# Variants of a minibinder against an ASCH domain-containing protein

The target was an ASCH domain-containing protein: MSNALPELKLTNANFELALKGRKLTSVRLGHKDIAPGLCELVNVETDQKKTINIWYVNRCLLSDLELNDARLDGFNTVEDLKAELRRCYRRFIEDREPVTQVHFDLVADEKVA

The starting minibinder was: QYMILISAKGNEFRVPSEAIIDRIMRLVRNYGRPAEEFIKEMNISEESKKILIEAYKEKEREELLKKLQ

In silico complex, binder last:
């Protein structure tokens, strides 16, 4: 059997933003051991999957993310990004927390026409 | 405003030009390393790395010119 791709799990709302091209990054708590390469984006609510390509991984602090980083992640403001993180992890997340910013692109669908 | 980059496997994709260049500028400022070192770590084609380097240099030159005024 071929090896399964690593997975990145998203809520339905965030998965849909990624499919629309409005979310080009995923921000994860901690300095994750995530490598560039092919990956499966997984909608945890529907089990829908989409192959993505991780092309850059930036490890920083939550406080290092600014307006343009929030926009890359599908949000209008840094406050909205932070609010989404708190909702997803179900706790308050401090500015000093380490985060991993994953930059990805969608792998093209062969039947796009 | 978007730019087109090519993945290491040859697939084209779009990124917002301003946001990506701003990310690189902040990496350079925060770590004191040349932009080329961060771009080298990106899993994209060599042509795309050149595109990013040139876009970064143009933005850097624009910022310098603003300071001279």
């Amino acid at each position: 059997m071929s090896n399964a791709l690593p997975e990145l799990k998203l809520t339905n709302a965030n998965f849909e933003l990624a499919l629309k091209g409005r979310k080009l990054t995923s921000v994860r708590l901690g300095h994750k051991d995530i490598a560039p390469g092919l990956c499966e984006l997984v909608n945890v609510e529907t089990d829908q999957k989409k192959t993505i390509n991780i092309w850059y991984v930036n490890r920083c602090l939550l406080s290092d993310l600014e307006l343009n980083d929030a926009r890359l992640d599908g949000f209008n403001t840094v406050e909205d990004l932070k609010a989404e993180l708190r909702r997803c992890y179900r706790r308050f997340i401090e500015d000093r927390e380490p985060v991993t910013q994953v930059h990805f692109d969608l792998v093209a669908d062969e039947k796009v026409a | 405003q978007y730019m087109i980059l090519i993945s290491a496997k040859g697939n084209e994709f779009r990124v917002p030009s301003e946001a990506i260049i701003d990310r690189i500028m902040r990496l350079v400022r925060n770590y004191g390393r040349p932009a080329e070192e961060f771009i080298k770590e990106m899993n994209i084609s060599e042509e795309s790395k050149k595109i990013l380097i040139e876009a970064y240099k143009e933005k850097e030159r624009e910022e310098l010119l603003k300071k001279l005024q």

All structures and binding outcomes here were computed predictions, and none was measured experimentally.

## 1. R23->H and M42->L

The first mutant combined R23->H in the binder's first helix with M42->L in a loop, and predicted affinity fell. R23 had formed a salt bridge with target D69, while M42 had rested against target W55 and Y56. The mutant could not be placed reliably on the target, and the pair alone could not show which change was responsible. The starting sequence remained the working design.

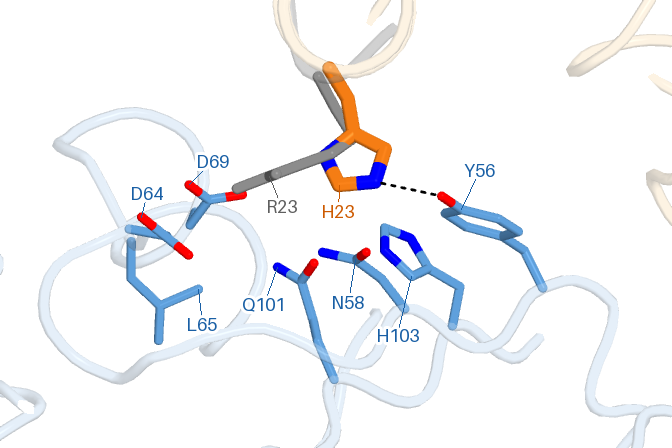
R23->H near target D69, Q101 and H103, with the old side chain in gray, the new one in orange and target residues in blue. Each close-up shows one of several predicted models, with close polar atoms joined by dashes; the discussion ignores those that don't recur across predictions.

## 2. I20->T and S48->R

With I20->T in the binder's first helix and S48->R in its third, predicted affinity fell sharply. I20 had packed against target W55, whereas S48 had made no consistent contact. A smaller, polar threonine would plausibly cover the indole ring less well, but the modelled complex was uncertain and an effect of the arginine could not be excluded. Neither change was kept.

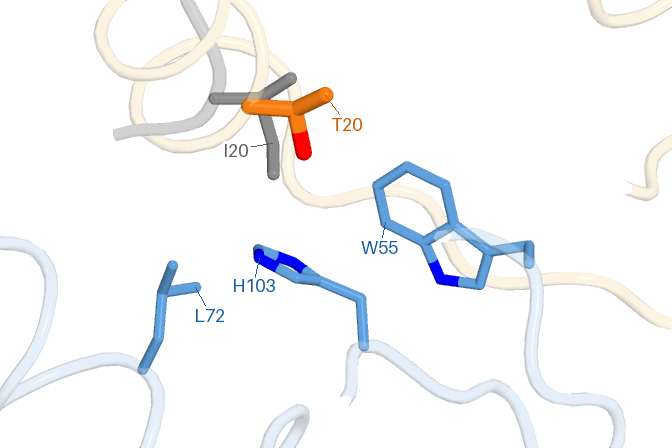
I20->T beside target W55, L72 and H103.

## 3. R23->H

Made on its own, R23->H lowered predicted affinity and was set aside. No dependable binding geometry emerged, but histidine is shorter than arginine and mostly neutral, so it probably could not maintain the salt bridge to target D69. This change was therefore enough to cause a loss without M42->L.

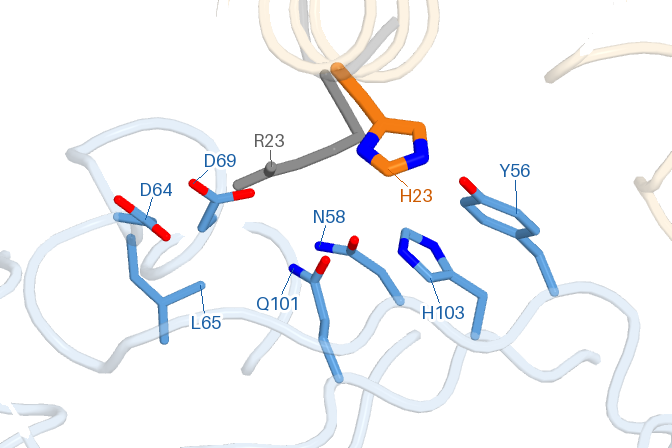
R23->H, with the mutant laid onto the earlier design's pose, among target Y56, D69, Q101 and H103.

## 4. F13->Y

The change F13->Y, in the binder's second strand, brought a fall in predicted affinity. F13 had lain against target W55 and D105. Tyrosine adds only a hydroxyl, which may have been hard to fit or bury there, although the mutant's placement was too uncertain to tell. The working design kept phenylalanine.

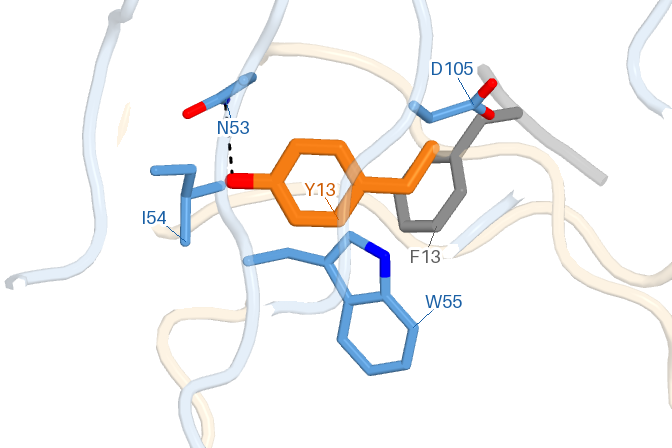
F13->Y with target N53, I54, W55 and D105.

## 5. L27->Q and N43->D

This mutant paired L27->Q in the binder's first helix with N43->D in a loop, and predicted affinity rose sharply. Where leucine had simply leaned on target Y56, glutamine hydrogen-bonded to both Y56 and N58, suggesting that this patch suited a polar amide. Binder D43 did what asparagine had done, packing against target P36 and W55 and making a main-chain hydrogen bond with W55.

Elsewhere, binder Y31 gained a hydrogen bond to target D64, and binder D22 no longer sat close to the like charge of target E66. Position 27 showed the clearer difference in contacts, but the gain could be assigned only to the pair. Both changes entered the working design.

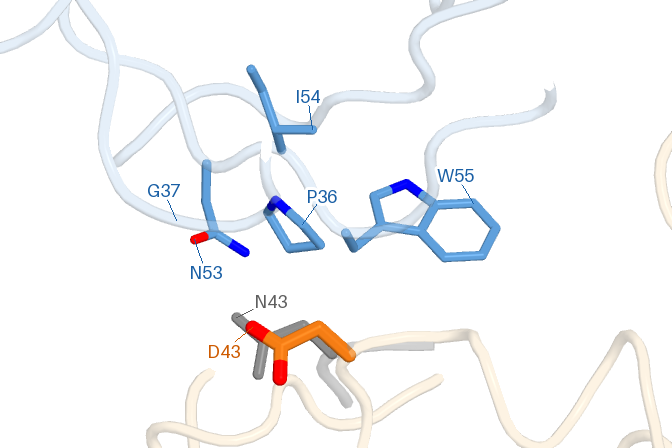
N43->D alongside target P36, G37, N53, I54 and W55.

## 6. F13->Y

When F13->Y was made in the new working design, predicted affinity fell steeply. The packing of F13 against target W55 and D105 again gave way to a poorly defined complex. The changes at binder positions 27 and 43 had evidently not made the hydroxyl acceptable, and F13 stayed.

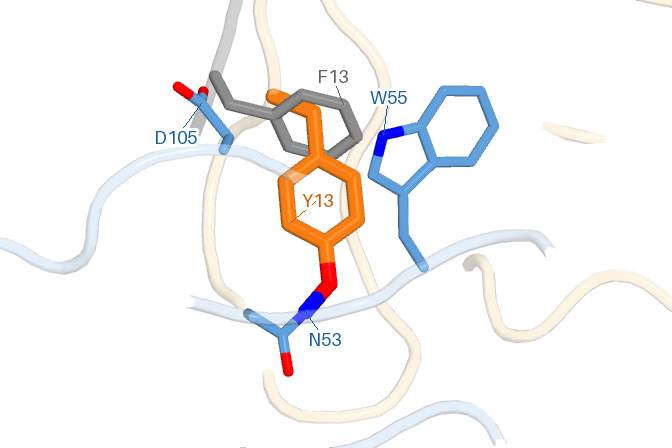
F13->Y next to target N53, W55 and D105.

## 7. A19->F

A19->F, in the binder's first helix, produced a large fall in predicted affinity and was dropped. Alanine had sat against target N68 and L72. Phenylalanine kept both neighbors and also reached target R71, so the contacts did not explain the loss. One possibility was that the ring was too bulky for a spot where binder and target helices approached closely.

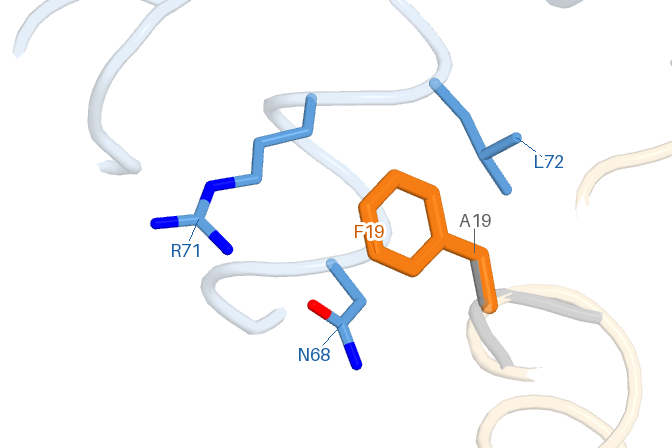
A19->F facing target N68, R71 and L72.

## 8. R26->P and M42->G

The binder next received R26->P in its first helix and M42->G in the loop, and predicted affinity fell far below that of the working design. R26 had formed salt bridges with target E66 and D69, lain against E66 and hydrogen-bonded to the backbone of target D64. M42 had covered target W55 and Y56.

The mutant had no convincing bound arrangement. Proline removes the charge and tends to break helices, while glycine leaves no side chain to pack, so either could have done the damage. Both were discarded.

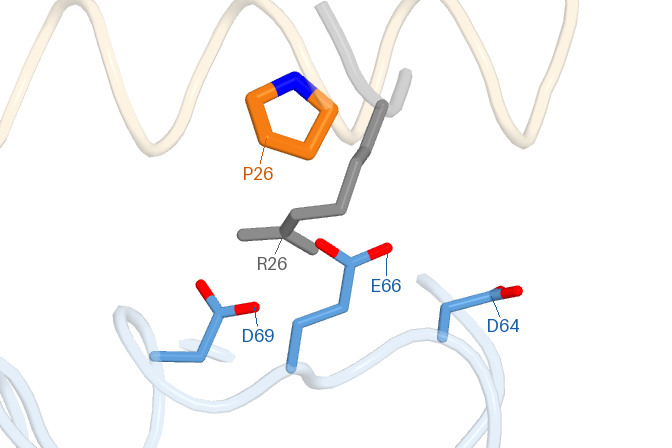
R26->P opposite target D64, E66 and D69.

## 9. F13->L

After F13->L in the binder's second strand, predicted affinity fell markedly. Leucine still touched target W55 and D105, though binder D22 was again close to the negative charge of target E66. Keeping the same neighbors was apparently not enough, and a smaller, branched side chain may have matched the surface less well than a flat aromatic ring. The working design was unchanged.

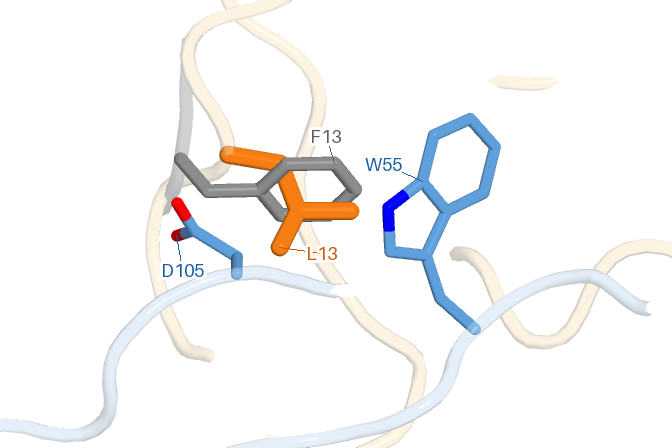
F13->L with target W55 and D105.

## 10. F13->R

F13->R put a charge at the same binder position, and predicted affinity fell heavily. In principle arginine could have stacked on target W55 and paired with target D105, but no trustworthy model of the complex supported that. Taken with tyrosine and leucine, this suggested a preference for a plain, nonpolar aromatic ring, and F13 was retained.

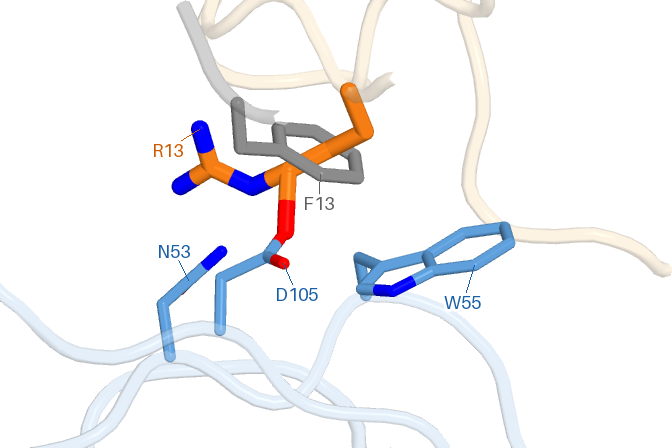
F13->R near target N53, W55 and D105.

## 11. R23->N and D43->N

Combining R23->N in the binder's first helix with the loop reversion D43->N made predicted affinity fall. R23 had paired with target D69 and had both packed against and hydrogen-bonded to target Q101. N23 hydrogen-bonded to target Y56, N58, D69 and Q101 and touched Y56, but could form no salt bridge. Binder N43 kept the main-chain bond to target W55, exchanging its packing against P36 and W55 for a hydrogen bond to target N53.

Nearby, binder Q27 lost its hydrogen bond to target Y56 and settled against N58, and binder Y31 switched from target D64 to the backbone of R59. Neutral hydrogen bonds may have been a poor substitute for the charge pair, although the reversion could also have contributed. Neither change was carried forward.

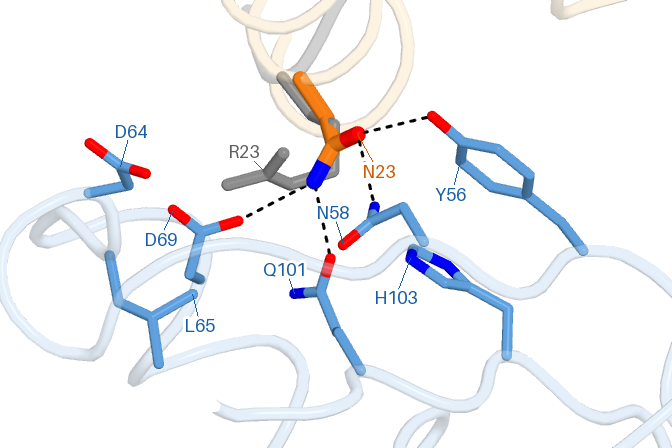
R23->N among target Y56, N58, D69 and Q101.

## 12. R26->N

The single change R26->N in the binder's first helix sent predicted affinity sharply down. Arginine had spanned target E66, D69 and the backbone of D64, and the mutant's contacts could not be established. Asparagine, like proline before it, lacked the reach and positive charge that this acidic patch seemed to require. R26 stayed in place.

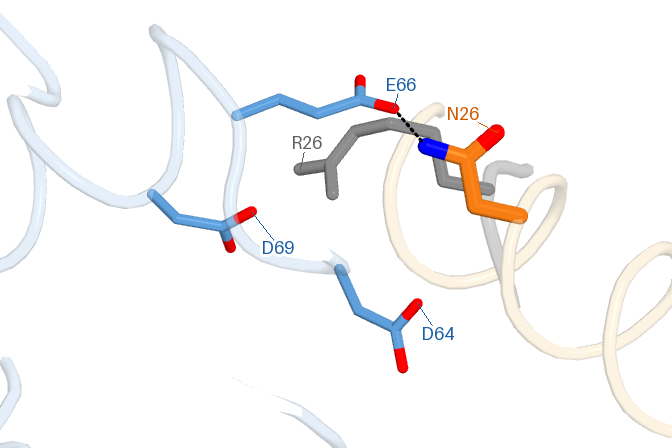
R26->N beside target D64, E66 and D69.

## 13. N30->K

With N30->K, one turn farther along the same binder helix, predicted affinity rose. Asparagine had only grazed target D64, whereas lysine lay against it and formed a salt bridge. Binder R26 lost its hydrogen bond to the backbone of D64, and binder Y31 also lost its bond to that residue. The longer, positively charged side chain apparently more than repaid those losses, and K30 joined the working design.

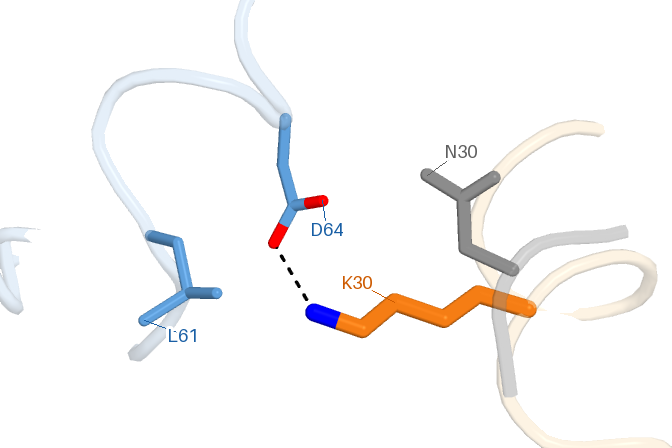
N30->K with target L61 and D64.

## 14. F13->Y and R23->N

This mutant carried F13->Y in the binder's second strand and R23->N in its first helix, and its predicted affinity fell a long way. F13 had packed against target W55 and D105, while R23 now bonded to the backbone of target D64 as well as pairing with D69. The new contacts were too uncertain to read. Each change had appeared in an earlier loss, but their shares here could not be separated, and neither was adopted.

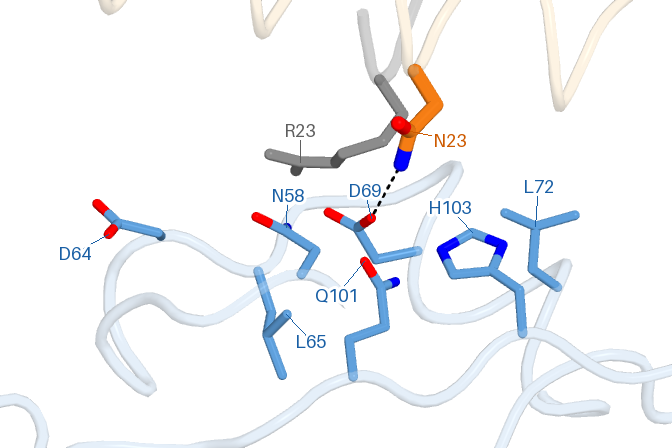
R23->N near target N58, D64, D69 and Q101.

## 15. L5->I and A19->G

Together, L5->I in the binder's first strand and A19->G in its first helix caused a steep fall in predicted affinity. L5 had touched target W55, and A19 had fitted against target N68 and L72. With no reliable placement of the mutant, the causes could only be inferred. Isoleucine's branching may have altered the fit at W55, or glycine may have removed useful packing and loosened the helix. The working design kept L5 and A19.

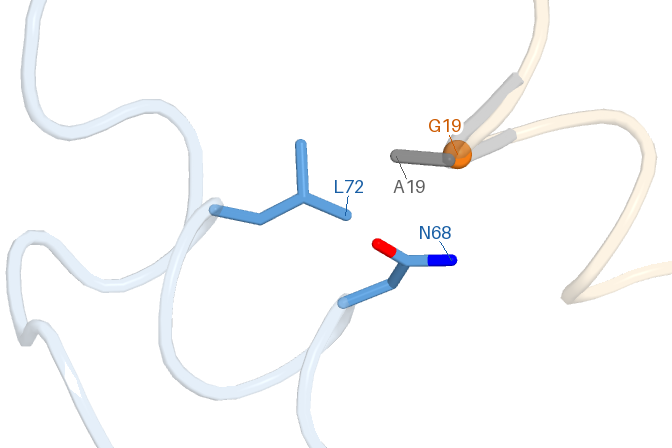
A19->G facing target N68 and L72.

## 16. I20->V

I20->V shortened a side chain in the binder's first helix by one carbon, and predicted affinity fell. Isoleucine had packed against target W55, but valine only just reached it. The loss probably reflected poorer coverage of the indole, consistent with the earlier mutant containing threonine. The change was not kept.

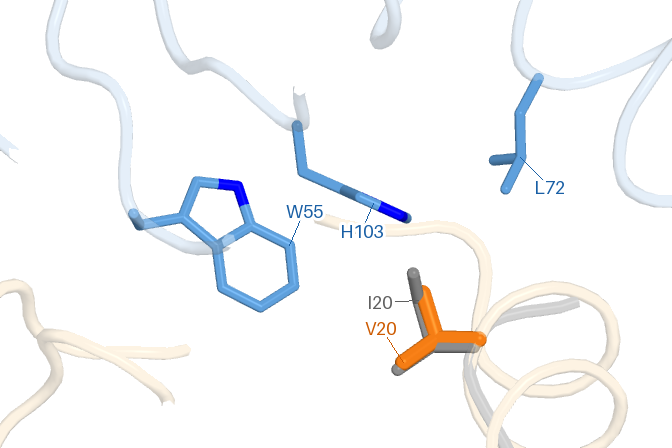
I20->V alongside target W55, L72 and H103.

## 17. I20->Y and D43->F

With I20->Y in the binder's first helix and D43->F in the loop, predicted affinity fell. Tyrosine kept the contact with target W55, extended to target L72 and H103, and hydrogen-bonded to H103. F43 preserved the packing against target P36 and W55 and the main-chain bond to W55.

Binder R23 gave up the backbone of target D64 for a hydrogen bond to Q101 and contact with H103, and binder D22 again approached the like charge of target E66. These shifts, or the loss of aspartate at binder position 43, may have outweighed the added packing, but the contacts gave no clear answer. Both changes were left out.

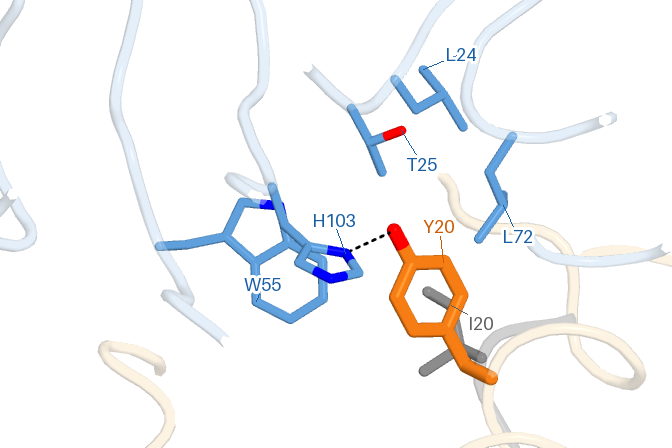
I20->Y among target L24, T25, W55, L72 and H103.

## The final design and what the target wants

The best design carried L27->Q, N43->D and N30->K, and its predicted affinity was far above that of the start, with a confidently modelled interface.

Its sequence was: QYMILISAKGNEFRVPSEAIIDRIMRQVRKYGRPAEEFIKEMDISEESKKILIEAYKEKEREELLKKLQ

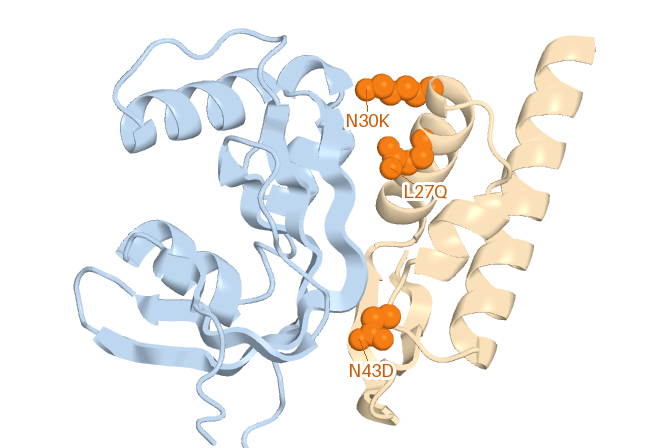
The whole final complex, with the target in pale blue, the binder in pale orange and the side chains that differ from the start as orange spheres.

The predictions favored a close, largely hydrophobic fit around target W55, supplied by binder L5, F13, I20, M42 and I44, alongside a main-chain hydrogen bond from position 43. Phenylalanine was preferred at 13 over tyrosine, leucine and arginine, and isoleucine at 20 over valine. Binder P16 and A19 met target L72, with small alanine much preferred to phenylalanine at 19.

They also favored long, positive side chains along the binder's first helix, with R23, R26 and K30 facing target D69, E66 and D64, respectively. Binder Q27, hydrogen-bonded to target Y56 and N58, was favored in combination with binder D43.

On these predictions, the things to avoid were shorter, neutral replacements for the arginines, thinner packing around target W55, and probably an acidic side chain held close to target E66. Proline and glycine substitutions also fared badly, though they were tested only in paired changes. Extra contacts did not by themselves raise predicted affinity, which seemed to depend more on matching shape and charge.